The target was a DUF4224 domain-containing protein from Xanthomonadaceae.

Target sequence: MSDLCLSRDELRDLTGTPIRARQLQFLLRNGIRHYIDLNGRPVVMRSTVTGTPQADAGAAPAWKSNKVA

Starting antibody Fv, numbered sequentially along each chain: VH: QVQLVQSGAEVKKPGASVKVSCKASGYISARSRINWMRQAPGQGLEWMGWILILNSEPTYADKFQGRVTFTLDTSISTAYMELSRLRSDDTAVYYCARKKDGLNEGYALDIWGQGTLVTVSS VL: DVVMTQSPLSLPVTLGQPASISCRSSQSLVDDDGDVQLHWYLQKPGQSPQLLIYEGSNRFSGVPDRFSGSGSGTDFTLKISRVEAEDVGVYYCMQTLEVPRTFGQGTKLEIK

A model of the two together, with the target as the first chain:
Amino acid sequence: MSDLCLSRDELRDLTGTPIRARQLQFLLRNGIRHYIDLNGRPVVMRSTVTGTPQADAGAAPAWKSNKVA
Amino acid sequence: QVQLVQSGAEVKKPGASVKVSCKASGYISARSRINWMRQAPGQGLEWMGWILILNSEPTYADKFQGRVTFTLDTSISTAYMELSRLRSDDTAVYYCARKKDGLNEGYALDIWGQGTLVTVSS
Amino acid sequence: DVVMTQSPLSLPVTLGQPASISCRSSQSLVDDDGDVQLHWYLQKPGQSPQLLIYEGSNRFSGVPDRFSGSGSGTDFTLKISRVEAEDVGVYYCMQTLEVPRTFGQGTKLEIK
């Protein structure tokens, strides 16, 4: 379950805001596929943002610096 | 360890533009943002905006909208801040900074570049 | 924009004595999950800012335990239980609830 969707903290990173309404505005503005859970929180599948080929409209690869574990 | 290394000091005339680079060493995920701040001599910190690595989407503080441009070159892990139509009150140290990925210290900016002094004088 | 107001702006302190810095926000900094979106930085002379306290009260890795943060809502305090010479510099609070991110004006701590 948790590895299917972004965690709360990962969603906060992606959207830059801890405010649910503004998280939703970010996702809509950027064309990022999402769902809403029973508590009104946006849910984003990890595959949407982790580099499936062109699965979302704004995806870019991570920087090519040395990876830290 | 992630480090942010900025380009060197610049001296510019009013009306010119300046482009400051911020090169990351180490891993930075696509969900991360590079923040830009400035600090005029003897004054406090001012947030200028940020850029999301995932899609290169910038957000600018209203004060700088129309004069500042943030860009990325992902092939060399470098973010850029360009400020145009410089005035003497743009004299400041410019900083890039980032928030640590994932589970961590919330939105706190944990790594800062060393700063780039931009002096605007005729 | 969220206005952050620090006091005092100048803080002379005797070595070994406690210090206290206040930060007030123009709106609550508690987010939808109950987390406090307020952080403290120290900028030592000639250096970049360094993180001290995140989310109101959590010490960042490597920060001595003489530093503590407290508060909620709109009223926040950074305390140093015993000031050391290396604590000299300018302290800033920063809010991260809203965009644009905003900082307090800074508190310059000096040894008197």

All structures and binding effects described here were computed, and none were measured.

The first mutant carried light-chain Q37E in CDR-L1, where Gln37 rested against target Pro18. It scored level with the starting design, which remained the reference. In a shifted pose, Glu37 kept that contact and added a salt bridge to target Arg12, with no net benefit.

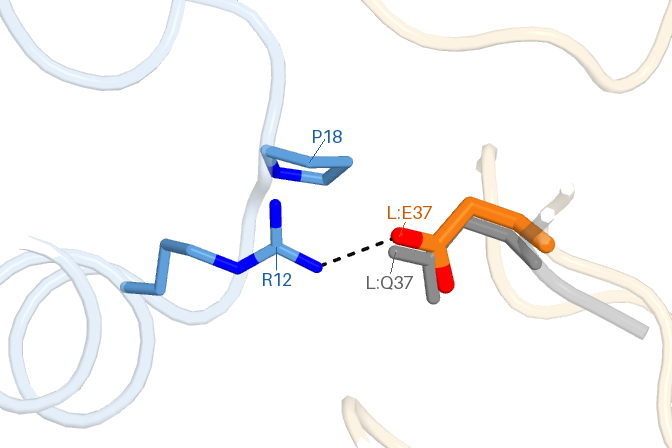
Light-chain Q37E beside target Arg12 and Pro18, with the old side chain gray, the new one orange and target residues blue. The close-ups each come from a single predicted structure, whose polar contacts are dashed; the text counts only contacts that most of the models share.

Light-chain Q37W replaced the same glutamine beside target Pro18 with a large aromatic residue. The mutant matched the reference in silico and was set aside. Trp37 lay against target Arg12 and Pro18, while light-chain Asp32 lost its hydrogen bond to the target Arg20 backbone. Position 37 seemed to tolerate quite different side chains.

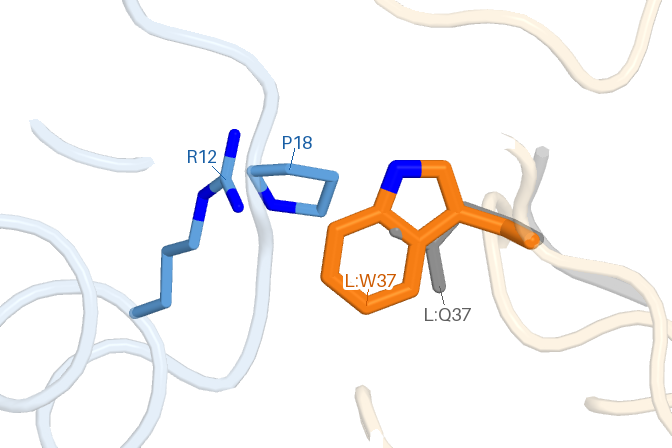
Light-chain Q37W with target Arg12 and Pro18.

In CDR-H2, heavy-chain N55Q lengthened an amide that hydrogen-bonded to target Asn30. It scored about the same as the reference and was not kept. Gln55 only grazed Asn30, suggesting that the original bond contributed little.

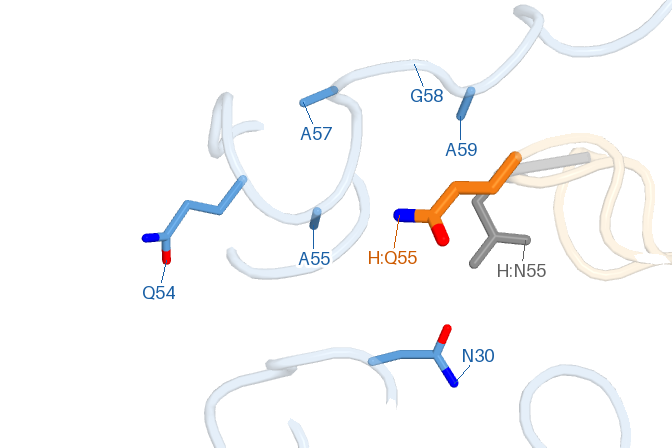
Heavy-chain N55Q with target Asn30, Gln54 and nearby residues.

Light-chain D33Q removed the charge from a CDR-L1 aspartate that formed salt bridges with target Arg8, Arg12 and Arg41. This mutant underperformed the reference in silico and was dropped. No reliable pose emerged, so the new contacts were unknown. Lost attraction to the arginine cluster plausibly mattered in this background.

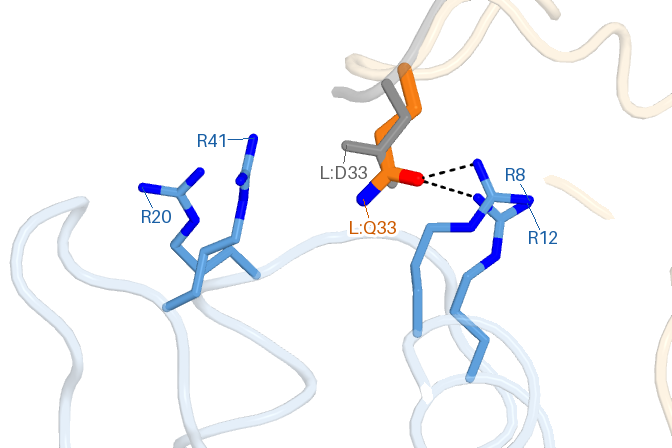
Light-chain D33Q with target Arg8, Arg12, Arg20 and Arg41.

Heavy-chain R33H altered a CDR-H1 arginine that hydrogen-bonded to the backbone of target Asp13 and Leu14. It scored far below the reference and was discarded. The complex could not be modelled with confidence. Histidine, shorter and mostly uncharged, probably could not reach the backbone carbonyls as arginine had.

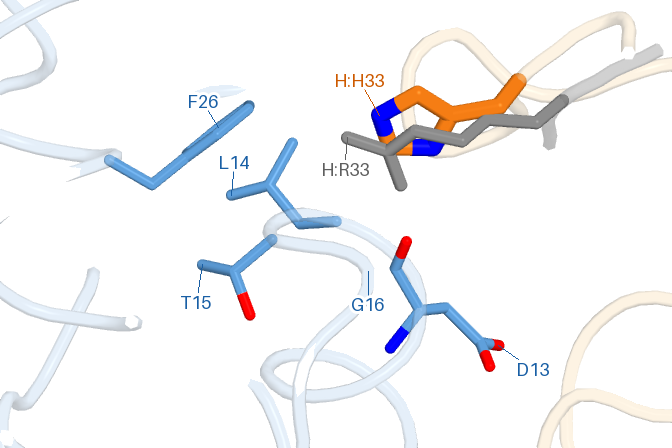
Heavy-chain R33H with target Asp13, Leu14, Thr15, Gly16 and Phe26.

Heavy-chain L54I moved the branch point of a CDR-H2 side chain that lightly brushed target Leu14 and Val49. The result was a tie, and the reference stood. The pose shifted, leaving Ile54 in faint contact with Val49, as might be expected of a peripheral position.

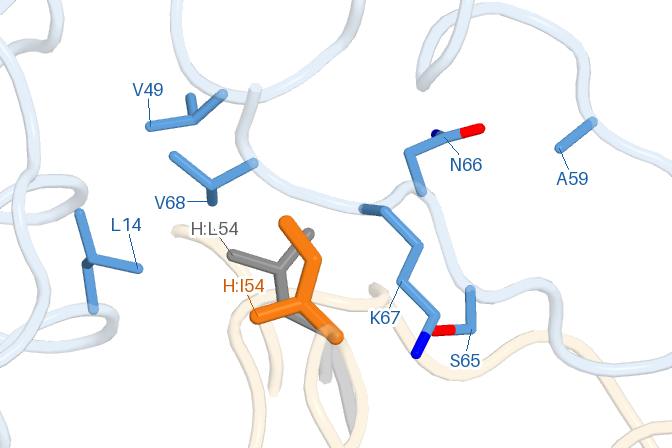
Heavy-chain L54I with target Leu14, Val49 and Ser65 through Val68.

Heavy-chain R31I replaced a CDR-H1 arginine that lay against target Glu10 and Leu14, pairing with the glutamate's charge but also sitting near target Arg46. The mutant outperformed the reference in silico and took its place. Ile31 nestled against target Glu10, Asp13, Leu14 and Val49. Hydrophobic contact and relief from repulsion by Arg46 probably outweighed the lost salt bridge, even though heavy-chain Asp101 now sat near the like charge of target Asp13.

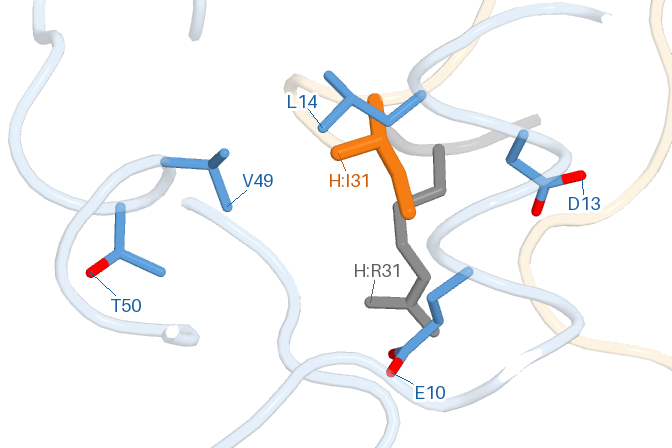
Heavy-chain R31I with target Glu10, Asp13, Leu14, Val49 and Thr50.

Heavy-chain E57D shortened a CDR-H2 glutamate that, in the new reference, made a salt bridge to target Arg29 and a hydrogen bond to target Asn30. It scored on a par with the reference and was not adopted. Asp57 made only glancing contact with target Phe26 and Asn30, so those polar interactions appeared dispensable.

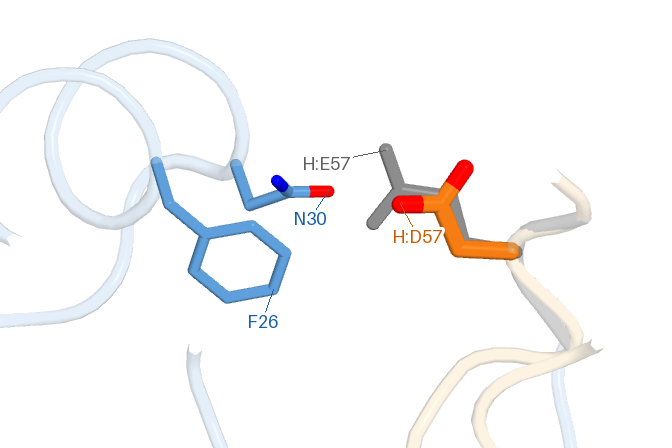
Heavy-chain E57D with target Phe26 and Asn30, the old binder superimposed on the new pose.

In CDR-H1, heavy-chain A30L enlarged an alanine that just reached target Val49. The mutant scored neither above nor below the reference, and alanine stayed. Leu30 leaned on target Thr50, a contact that apparently added little.

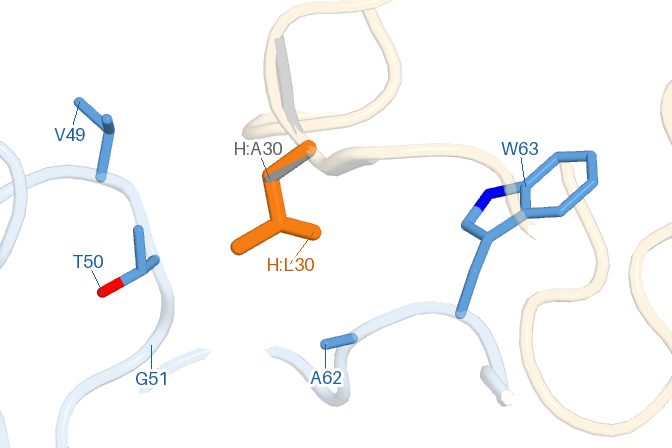
Heavy-chain A30L with target Val49, Thr50 and Trp63, the old binder overlaid on the new pose.

Heavy-chain E105I exchanged an acidic CDR-H3 residue, which had no persistent target contact, for a hydrophobic one. Scoring above the reference, it was carried forward with R31I. Ile105 had no persistent contact either, so direct interactions did not explain the gain. Elsewhere, heavy-chain Ile28 met target Trp63, heavy-chain Asp101 was no longer near target Asp13, and light-chain Asp33 lost a salt bridge to target Arg20. Less negative charge on CDR-H3 may have suited the target's acidic helix.

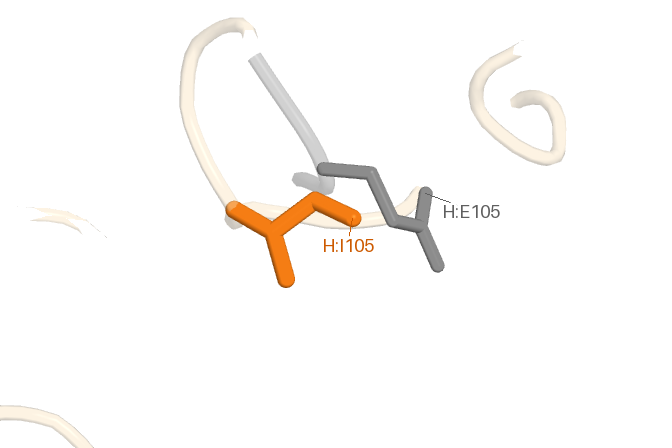
Heavy-chain E105I, with no target residue close enough to be drawn.

Light-chain V36I added a carbon to a CDR-L1 residue with no stable target contact. It tied with the reference and was left out. Ile36 likewise found no partner, and a contact between heavy-chain Thr74 and target Trp63 disappeared without evident cost.

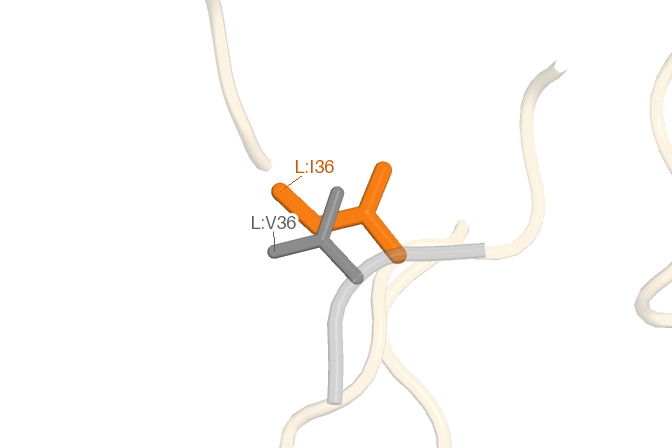
Light-chain V36I, with no target residue near enough to show.

Heavy-chain Y27M replaced a CDR-H1 ring that rested on target Ala62. Performance in silico was essentially unchanged, so tyrosine was retained. Met27 skimmed target Lys64, while heavy-chain Ala24 and Leu72 lost contact with target Trp63. The target's C-terminal stretch seemed to contribute little.

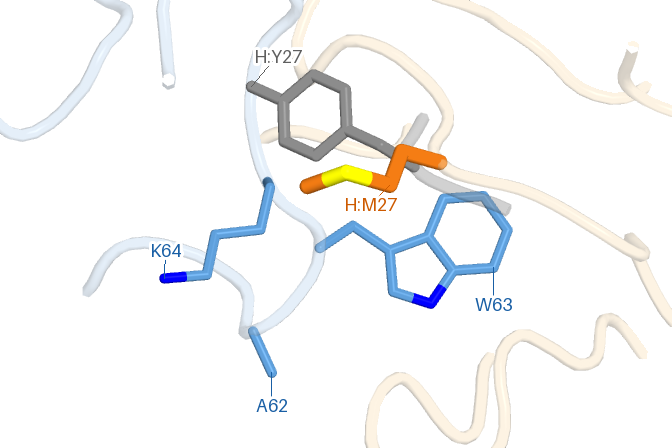
Heavy-chain Y27M with target Ala62, Trp63 and Lys64.

Light-chain D35E lengthened a CDR-L1 acid that paired with target Arg8 and Arg12. The mutant scored even with the reference, which stayed in place. Glu35 preserved these salt bridges in a shifted pose, although heavy-chain contacts with target Ala62 and Trp63 were lost. Charge probably mattered more than length here.

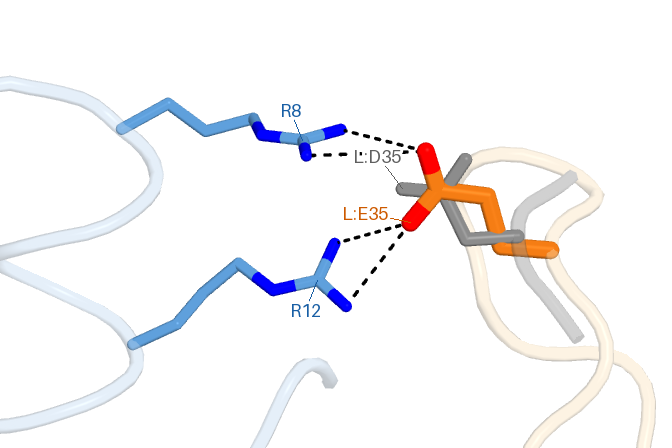
Light-chain D35E with target Arg8 and Arg12.

Heavy-chain Y107L changed a CDR-H3 tyrosine that lay across target Arg12, Gly16, Thr17 and Pro18 and hydrogen-bonded to the backbone of Arg12 and Thr17. In silico it outperformed the reference, and the mutation joined R31I and E105I. Leu107 gave up the hydrogen bonds but still pressed against Arg12, Thr17 and Pro18. The backbone of heavy-chain Gly106 gained a hydrogen bond to target Asp9, and light-chain Asp32 and Asp33 settled against target Arg20 and Arg8, respectively. Heavy-chain Leu54 lost its packing with target Val49, and heavy-chain Glu57 its bond to target Asn30. The smaller side chain may have let neighboring loops sit closer.

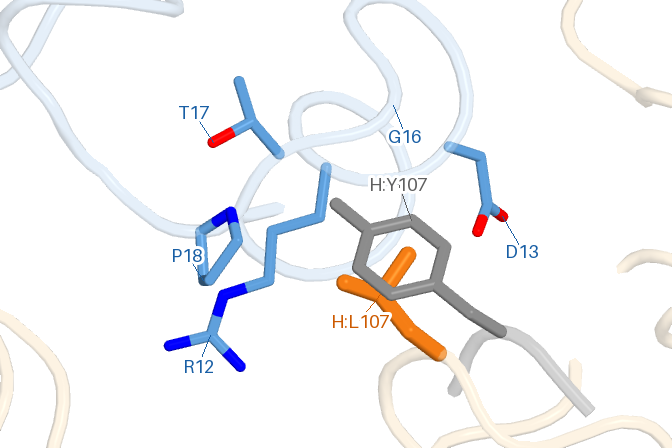
Heavy-chain Y107L with target Arg12, Asp13, Gly16, Thr17 and Pro18.

Light-chain D33Q was tried again on this reference, where Asp33 formed salt bridges with target Arg8, Arg12, Arg20 and Arg41. This time it scored level with the reference, and aspartate was kept. Gln33 only brushed those arginines and target Pro18. The heavy-chain mutations acquired since the earlier attempt may have made the interface less dependent on this charge.

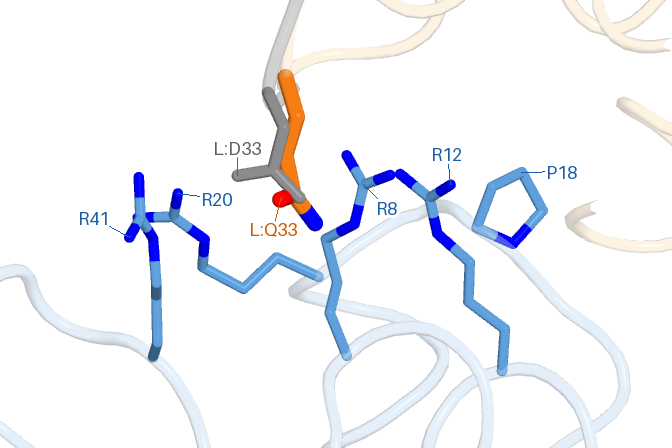
Light-chain D33Q with target Arg8, Arg12, Pro18, Arg20 and Arg41.

In CDR-L3, light-chain T96W put an indole in place of a threonine that made marginal contact with target Pro18. The mutant scored below the reference and was rejected. Trp96 touched Pro18 just as lightly, so the contacts did not explain the loss, though its bulk may have disturbed adjacent loops.

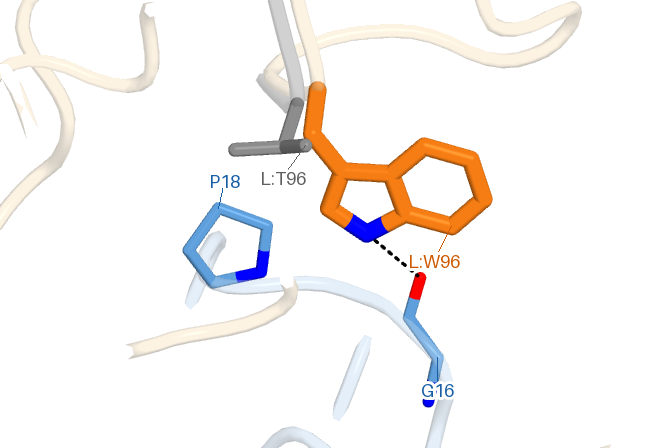
Light-chain T96W with target Gly16 and Pro18.

Heavy-chain I28T introduced a hydroxyl at a CDR-H1 position that had no lasting target contact in this reference. It performed comparably in silico and was not carried forward. Thr28 also made no lasting contact, which probably accounted for the tolerance.

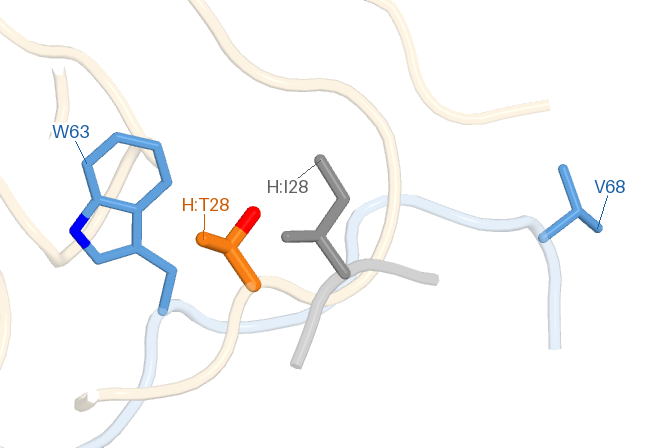
Heavy-chain I28T with target Trp63 and Val68.

The best design overall combined heavy-chain R31I, E105I and Y107L. It scored far above the starting design, and its interface was predicted with confidence.

Final sequence: VH: QVQLVQSGAEVKKPGASVKVSCKASGYISAISRINWMRQAPGQGLEWMGWILILNSEPTYADKFQGRVTFTLDTSISTAYMELSRLRSDDTAVYYCARKKDGLNIGLALDIWGQGTLVTVSS VL: DVVMTQSPLSLPVTLGQPASISCRSSQSLVDDDGDVQLHWYLQKPGQSPQLLIYEGSNRFSGVPDRFSGSGSGTDFTLKISRVEAEDVGVYYCMQTLEVPRTFGQGTKLEIK

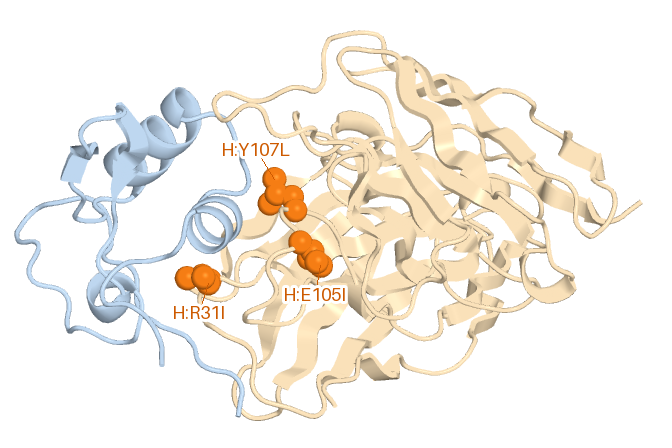
The whole final complex, with the target pale blue, the binder pale orange and side chains that differ from the start as orange spheres.

On the heavy chain, the predictions favored arginine at position 33 to bond with the backbone of target Asp13 and Leu14. They preferred aliphatic side chains at position 31, against target Leu14 and Val49, and at position 107, against target Arg12, Thr17 and Pro18. Isoleucine was favored over glutamate at position 105, although only its backbone bonded to target Asp9 in the final model. Heavy-chain Trp50, Leu52 and Lys99 met target Gly16, Phe26 and Asp13, respectively, but were never varied.

On the light chain, the predictions favored an acidic CDR-L1, with Asp31, Asp33 and Asp35 facing the target's arginine cluster around Arg12. Glutamate served equally at position 35, and the need for charge at position 33 depended on the background. Light-chain Leu97, Glu98 and Arg101, also unvaried, engaged target Ile19, Arg22 and Gly16, respectively. The predictions argued against histidine at heavy-chain position 33 and tryptophan at light-chain position 96, and showed no benefit from the mutations near target Asn30 or the target's C-terminal stretch.